User: The target is a lysozyme from Enterobacterales: MDLKTQLKSYEGTKSYQATKGYYKNDKFWTYVDSLGYPTIGYGHLVLKGESFSNGLTEAEADRLLDKDIGIARLGVASLKLNLPLDSRWNDFLVMMVFQLGLAGTKGFKRFLSALSNGNYATAILEVKDSKWYRQTPNRVESMITYVVRG

The starting design is a 70-residue minibinder: DDELEERLYELLEALPESYDFAKRLYKRIKKMGGDEEAMQIVEDLMRSLKDAAQAAHDKIMEIKRRKAQQ

Folding the sequences together gives this model.
């Protein structure tokens, strides 16, 4: 399962959004999320200067997700963890930054240190010993399963 | 090249953090009543921060390519 598929499951799949009326007539439409923010596609915050009056096709929503992931990827690059290029921990970090922001992720000092040293078992324990895990345990367990099983 | 690369990494760290902050500020202003001018200022800032972060990363990769060719 790739990074975008996981993020789509967390932010609301096409079929889920169809059950809520946010996806209809082969398009995503703007809706108000549970916190009161205008949202479209896969978790995109609708900014005042943006117009989505014609909705988004799935391809357009997918490309918008790529743009939204881009800033998280740049944040992960700034951490300079020197992980192997094919490590699934790279995707874990992108998903973590996407949810928590870069500053929030940097607060996980023992987790990041463990990753940098290749101590992956320790990294998992540090994530599980966190408020983040307690608040969204199913999402975080899914992310851990991805890096472990693969 | 090594000093410039390190300064660019400092910039690459700061810009995405600032983007995350700006996005939180945008949400807060919207909750406060959504003053149109304030929201436009923050939206412009978000765009600029993202573009600068991408540019910093691109420059770092250029430097790394030059060093690999030496």
């Amino acid at each position: 399962m790739d990074l975008k598929t996981q993020l789509k499951s967390y932010e609301g799949t096409k079929s889920y959004q169809a059950t809520k009326g946010y996806y209809k007539n082969d398009k995503f439409w703007t809706y108000v999320d549970s916190l009161g923010y205008p949202t479209i596609g896969y978790g995109h915050l609708v900014l005042k200067g943006e117009s989505f009056s014609n909705g988004l096709t799935e391809a357009e929503a997918d490309r918008l997700l790529d743009k939204d992931i881009g800033i998280a990827r740049l944040g992960v690059a700034s951490l300079k963890l020197n992980l192997p290029l094919d490590s699934r921990w790279n995707d874990f970090l992108v998903m973590m930054v996407f949810q928590l922001g870069l500053a929030g992720t940097k607060g996980f000092k023992r987790f990041l240190s463990a990753l940098s040293n290749g101590n992956y078992a320790t990294a998992i324990l540090e994530v599980k010993d966190s408020k983040w895990y307690r608040q969204t345990p199913n999402r975080v367990e899914s992310m851990i399963t991805y890096v472990v099983r693969g | 090249d090594d000093e410039l690369e390190e300064r660019l990494y400092e910039l690459l760290e700061a810009l995405p953090e600032s983007y995350d902050f700006a996005k939180r500020l945008y949400k807060r202003i919207k909750k406060m009543g959504g003053d149109e001018e304030a929201m436009q200022i923050v939206e412009d800032l978000m765009r600029s921060l993202k573009d600068a972060a991408q540019a910093a990363h691109d420059k770092i990769m250029e430097i790394k390519r030059r060093k690999a060719q030496q």

How does it sit on the target?

Model: The structures here are computed rather than measured, so every effect on binding is a prediction too. The binder uses two helices. The first runs from the target's Lys80 and Lys106, past Leu74 and Ile71, to Leu45, Tyr37 and Pro38. The second lies against the target's Leu47 to Gly49 loop and also reaches Ile71 and Leu74. Each mutant is compared with the template, meaning the best design so far.

User: How does Y9Q+E43Q fare against the starting template?

Model: It is predicted to fare worse. In the template, binder Tyr9 rests against target Lys80, while binder Glu43 touches target Leu47 and hydrogen-bonds to the backbone of Lys48 and Gly49. The mutant has no reliable placement, and neither swap can be blamed alone.

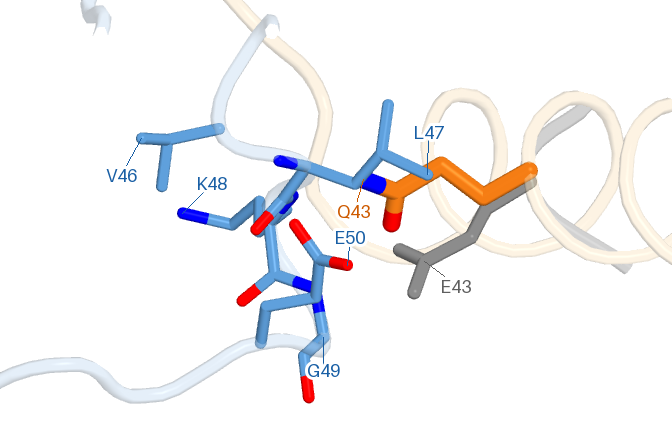
E43Q overlaid on the template's pose near target Leu47, Lys48 and Gly49, with the old side chain gray, the new one orange and target residues blue. Dashes in these pictures mark polar contacts in a single prediction; some don't hold up in repeat predictions, and the text doesn't count them.

User: Would K27M leave binding unaffected?

Model: No, predicted binding drops. Binder Lys27 lies against target Tyr37 and Leu45. Methionine offers similar reach without the charge, but its position is too uncertain for contacts to explain the loss.

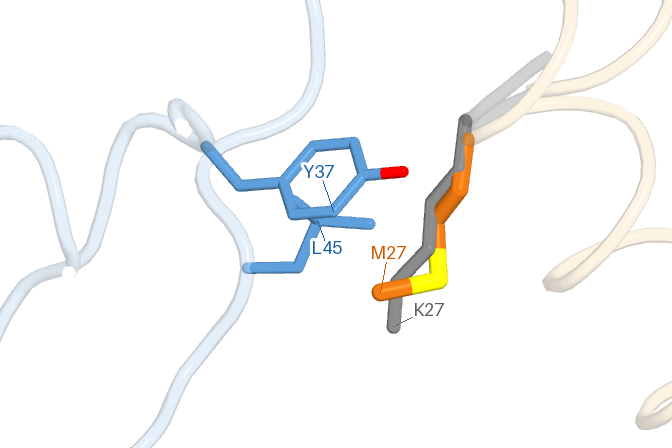
K27M beside target Tyr37 and Leu45.

User: In what direction, if any, would K50I+H57L move binding?

Model: Downward, by prediction. On the binder's second helix, Lys50 touches target Ile71 and hydrogen-bonds to the backbone of target Lys67, while His57 meets target Leu74. An isoleucine side chain cannot make that bond, a possible cost, though the new contacts are unclear.

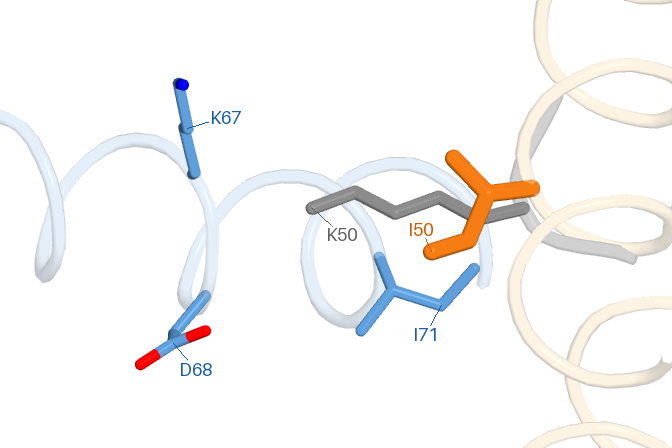
K50I overlaid on the template's pose near target Lys67 and Ile71.

User: How does D20Y+K27F compare with the template?

Model: It is expected to bind less well. Binder Asp20 sits against target Gly101 and hydrogen-bonds to the backbone of Leu102. An aromatic ring may be too bulky there or in place of binder Lys27, but no dependable pose emerges to show which.

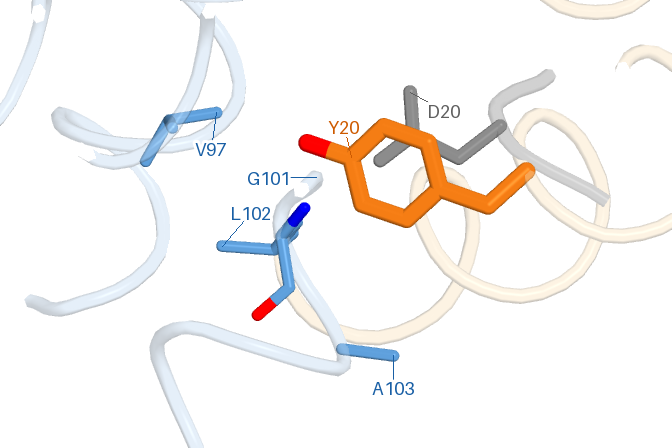
D20Y overlaid on the template's pose near target Gly101, Leu102 and Ala103.

User: Is it true that Y26E+K27M makes no difference?

Model: No, modelled binding falls. Binder Tyr26 lies on target Leu47 and hydrogen-bonds to the backbone of Lys48, and glutamate lacks its ring and hydroxyl. The mutant's placement is uncertain, and since K27M is unfavorable alone, the share due to Y26E is unknown.

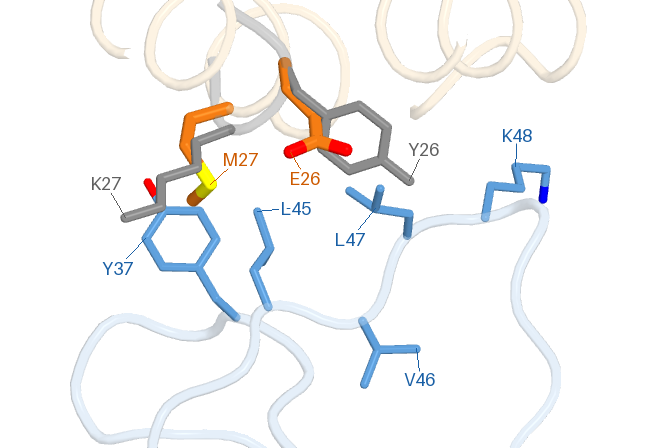
Y26E+K27M overlaid on the template's pose near target Tyr37, Leu45, Leu47 and Lys48.

User: Which way would E17L+Y26I shift binding?

Model: Downward in the prediction, with no settled pose. Binder Glu17 touches target Leu102 and forms a salt bridge with target Lys106. Leucine cannot pair charges, and isoleucine cannot replace the hydroxyl of binder Tyr26, so either loss could matter.

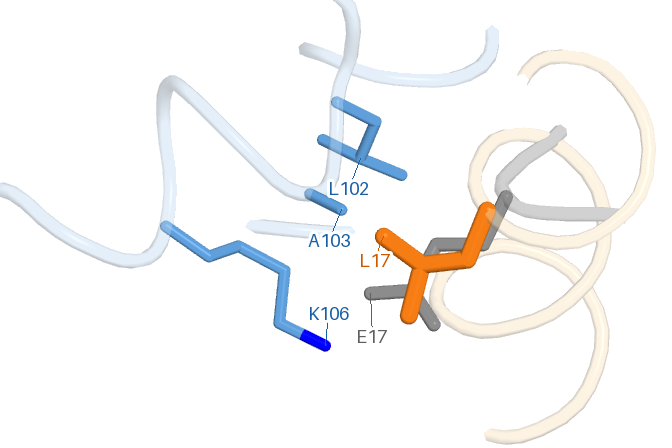
E17L overlaid on the template's pose near target Leu102 and Lys106.

User: How does Y9E+E17Y fare?

Model: Worse, as computed. Glutamate at binder position 9 could in principle pair with target Lys80, but no trustworthy pose supports that. The swaps also remove the ring beside that lysine and one acidic partner of target Lys106.

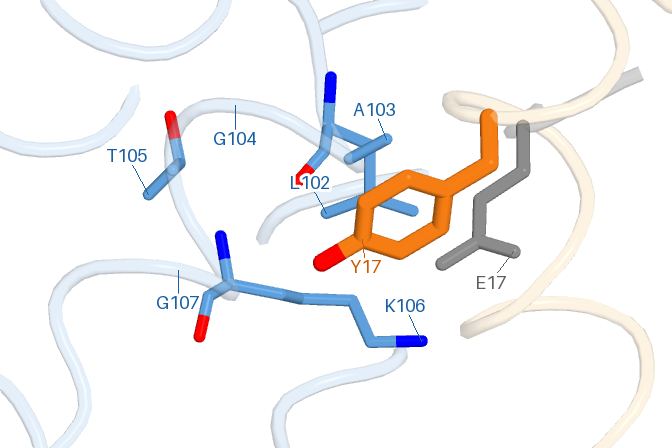
E17Y overlaid on the template's pose near target Leu102, Ala103 and Lys106.

User: Would binding stay the same with E13Q?

Model: No, it is predicted to drop. Binder Glu13 also forms a salt bridge with target Lys106. Glutamine has nearly the same shape but is neutral, which suggests the charge matters, although the mutant cannot be placed reliably.

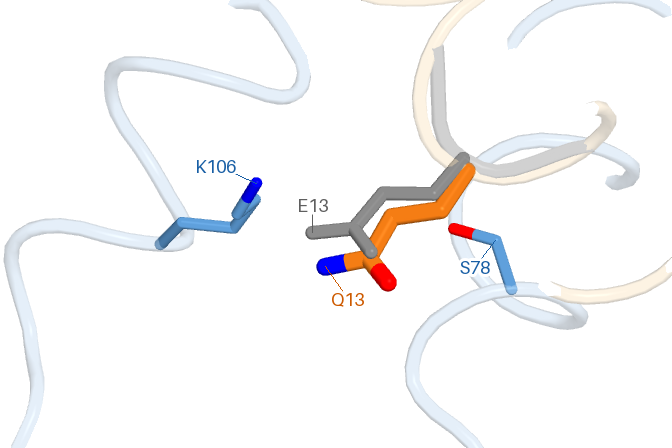
E13Q overlaid on the template's pose near target Ser78 and Lys106.

User: Where would E13D+P16E take binding?

Model: Downward, as modelled, leaving the pose in doubt. Aspartate shortens the binder's reach toward target Lys106. Binder Pro16 nestles against target Ile71, Leu74 and Gly75, a nonpolar patch that probably suits glutamate poorly. Either swap could be responsible.

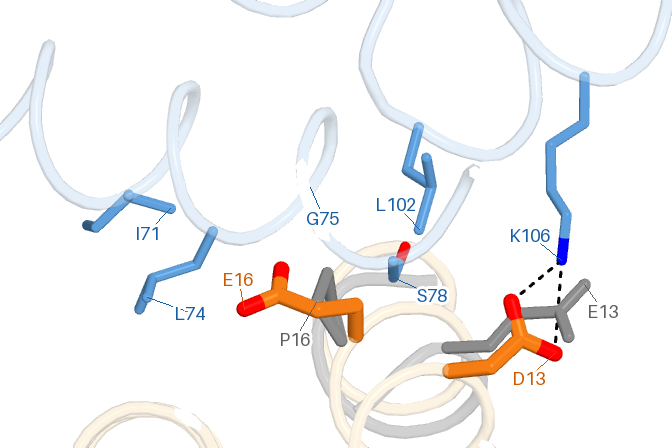
E13D+P16E beside target Ile71, Leu74, Gly75 and Lys106.

User: How does E6W+Y19L do against the template?

Model: It is predicted to do worse. Binder Glu6 forms a salt bridge with target Lys80, and binder Tyr19 covers target Ile71. The swaps give up a charge and a broad ring, but the new contacts are too uncertain to say which matters.

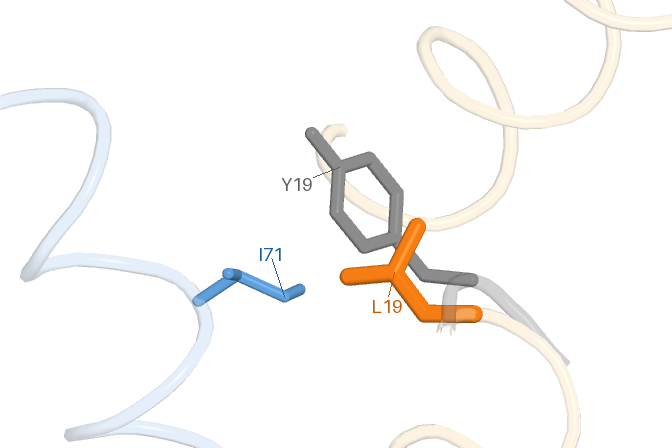
Y19L overlaid on the template's pose near target Ile71.

User: Is binding unchanged by D20I+H57F?

Model: No, it is expected to weaken, and no clear pose emerges. Isoleucine lacks the polar group that binder Asp20 offers the backbone of target Leu102. That is a plausible cost, though the swap beside target Leu74 may contribute.

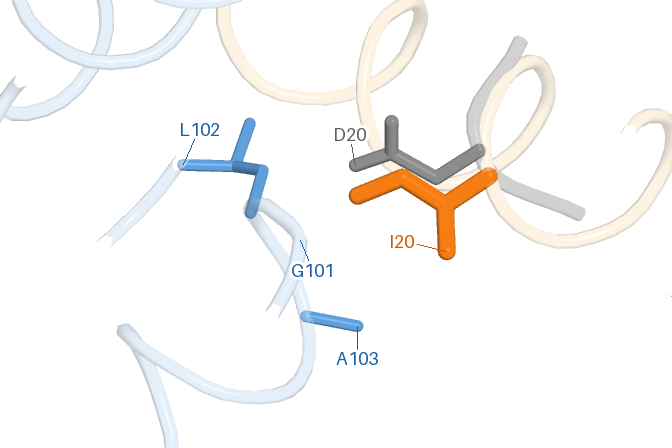
D20I overlaid on the template's pose near target Gly101, Leu102 and Ala103.

User: In what direction, if any, does K50T move binding?

Model: Downward, by prediction. Threonine is probably too short to span target Ile71 and the Lys67 backbone as binder Lys50 does. Its placement is unreliable, but that reading also fits the earlier mutant with isoleucine here.

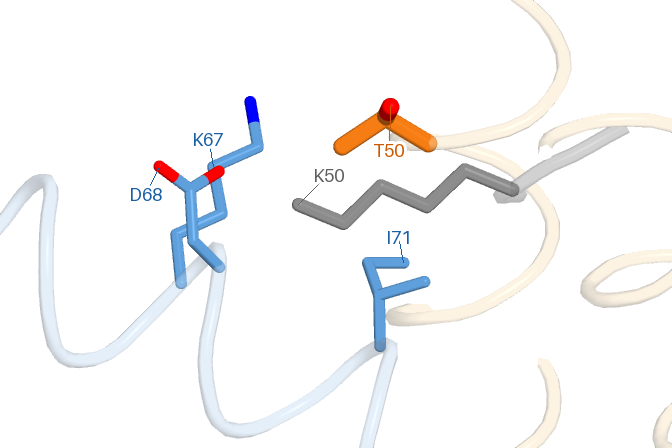
K50T beside target Lys67, Asp68 and Ile71.

User: How does D20E fare?

Model: Worse in the model, with no firm pose. The charge stays and the side chain grows by one carbon, so binder Asp20 seems to depend on a precise fit against the target backbone around Leu102.

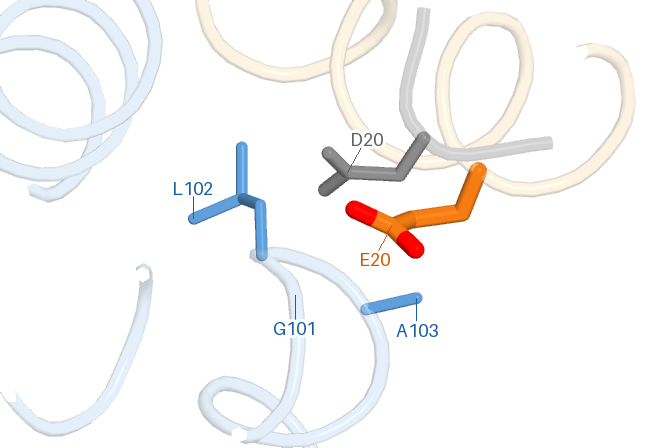
D20E overlaid on the template's pose near target Gly101, Leu102 and Ala103.

User: Would Y26L leave binding as it is?

Model: No, computed binding drops. Leucine is a reasonable partner for target Leu47, but its side chain cannot hydrogen-bond to the backbone of target Lys48. Its contacts are unresolved, yet nonpolar bulk alone appears not to replace binder Tyr26.

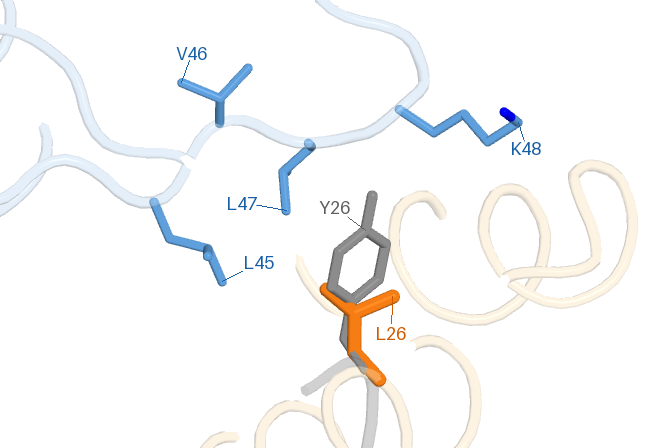
Y26L overlaid on the template's pose near target Leu47 and Lys48.

User: Which way, if any, does K27R+E43A move binding?

Model: Neither way; predicted binding stays about level, and the template is kept. Binder Arg27 still touches target Tyr37 but loses Leu45. Binder Ala43 gives up target Leu47 and the backbone hydrogen bonds, and instead touches target Lys48, as binder Gln40 now does. These gains may offset the losses.

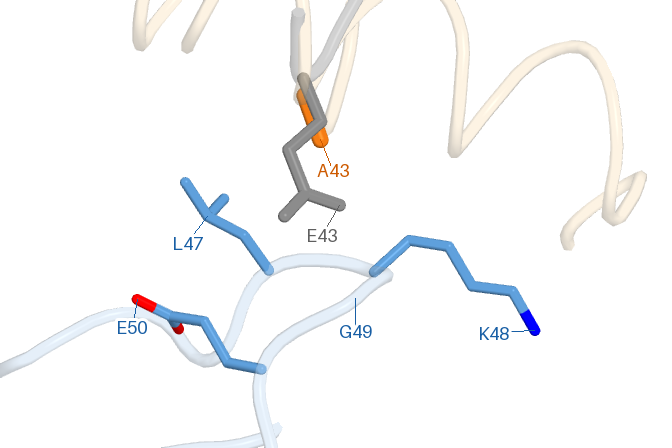
E43A beside target Leu47, Lys48 and Gly49.

User: How does K30I compare with the template?

Model: It is predicted to fare far better and becomes the template. Binder Lys30, late in the first helix, touches only target Pro38, whereas Ile30 meets both Tyr37 and Pro38. A branched nonpolar side chain probably suits those rings better than a flexible, charged one. The gain comes even though binder Met39 loses contact with target Lys48.

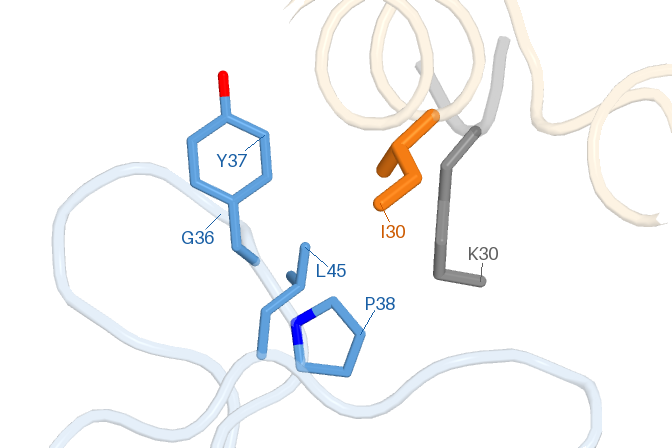
K30I beside target Tyr37 and Pro38.

User: With Ile30 in place, would K27G+E43D leave binding unaffected?

Model: No, predicted binding falls steeply, and the pose becomes uncertain. Glycine removes the side chain lying on target Tyr37 and Leu45 and may loosen the binder's helix. Aspartate may fit the target's Lys48 loop poorly, though the earlier mutant with Ala43 holds level without those hydrogen bonds.

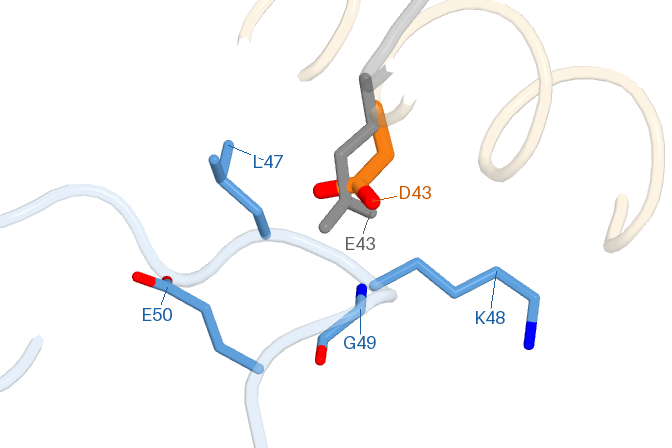
E43D beside target Leu47, Lys48 and Gly49.

User: In what direction would K23L+Y26V move binding?

Model: Sharply downward in the prediction, with no dependable placement. Binder Lys23 rests on target Leu45, and valine lacks the ring and hydroxyl that binder Tyr26 presents to target Leu47 and Lys48. The loss agrees with the other Tyr26 swaps, but K23L may add to it.

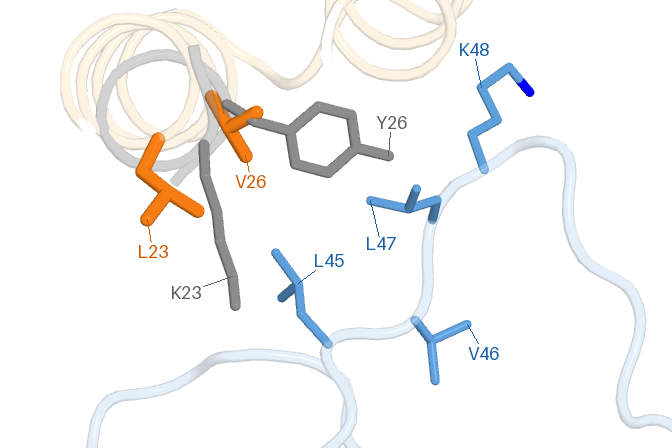
K23L+Y26V overlaid on the template's pose near target Leu45, Leu47 and Lys48.

User: How does P16M+Q54Y fare?

Model: Far better, as computed, so it becomes the template. Binder Met16 keeps proline's contacts with target Leu74 and Gly75 and adds Ser78, while binder Tyr54 meets Leu74 as glutamine does. Elsewhere, binder Asp20 gains packing against target Leu102 and a hydrogen bond to the Ala103 backbone, and binder Met39 regains target Lys48. Replacing proline may steady the helix, and tyrosine may cover the leucine better, but the credit cannot be divided.

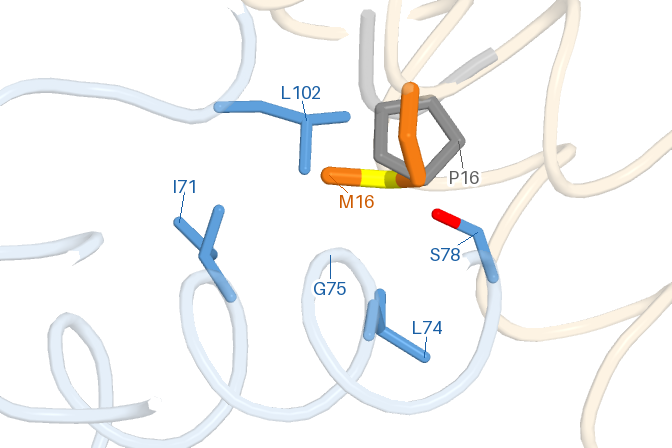
P16M beside target Leu74, Gly75 and Ser78.

User: Which design is best overall?

Model: The one carrying K30I+P16M+Q54Y, which has a confidently modelled interface and is predicted to bind far better than the start: DDELEERLYELLEALMESYDFAKRLYKRIIKMGGDEEAMQIVEDLMRSLKDAAYAAHDKIMEIKRRKAQQ

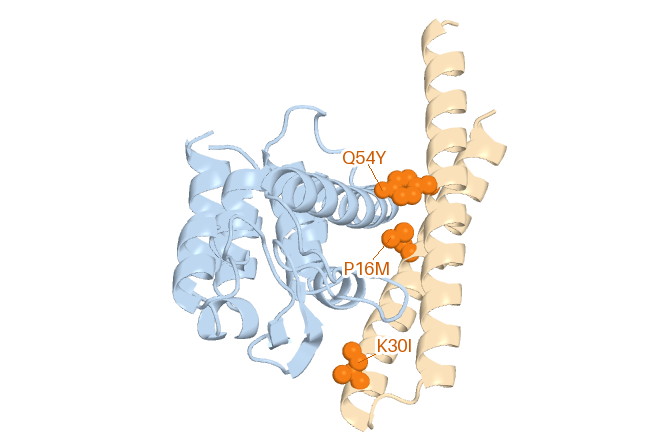
The final complex, with the target pale blue, the binder pale orange and the side chains changed by K30I+P16M+Q54Y as orange spheres.

User: What does this target want from a binder?

Model: The predictions favor nonpolar cover on two patches. The target's Tyr37 and Pro38 suit isoleucine at binder position 30, the one gain traced to a single swap. The target helix around Leu74 suits methionine at binder position 16 together with tyrosine at 54.

They also favor specific polar partners on the binder: Glu13, and probably Glu17, facing target Lys106, a short Asp20 at the backbone of target Leu102 and Ala103, and Tyr26 across target Leu47 and Lys48. Long, positively charged side chains appear preferred at binder positions 27 and 50, while position 43 accepts alanine, at least alongside Arg27.

On the binder, they argue against neutralizing Glu13, lengthening Asp20, replacing Tyr26 or shortening Lys50. Adding hydrophobicity indiscriminately is also best avoided, since K27M and Y26L both lower predicted binding despite facing nonpolar target residues.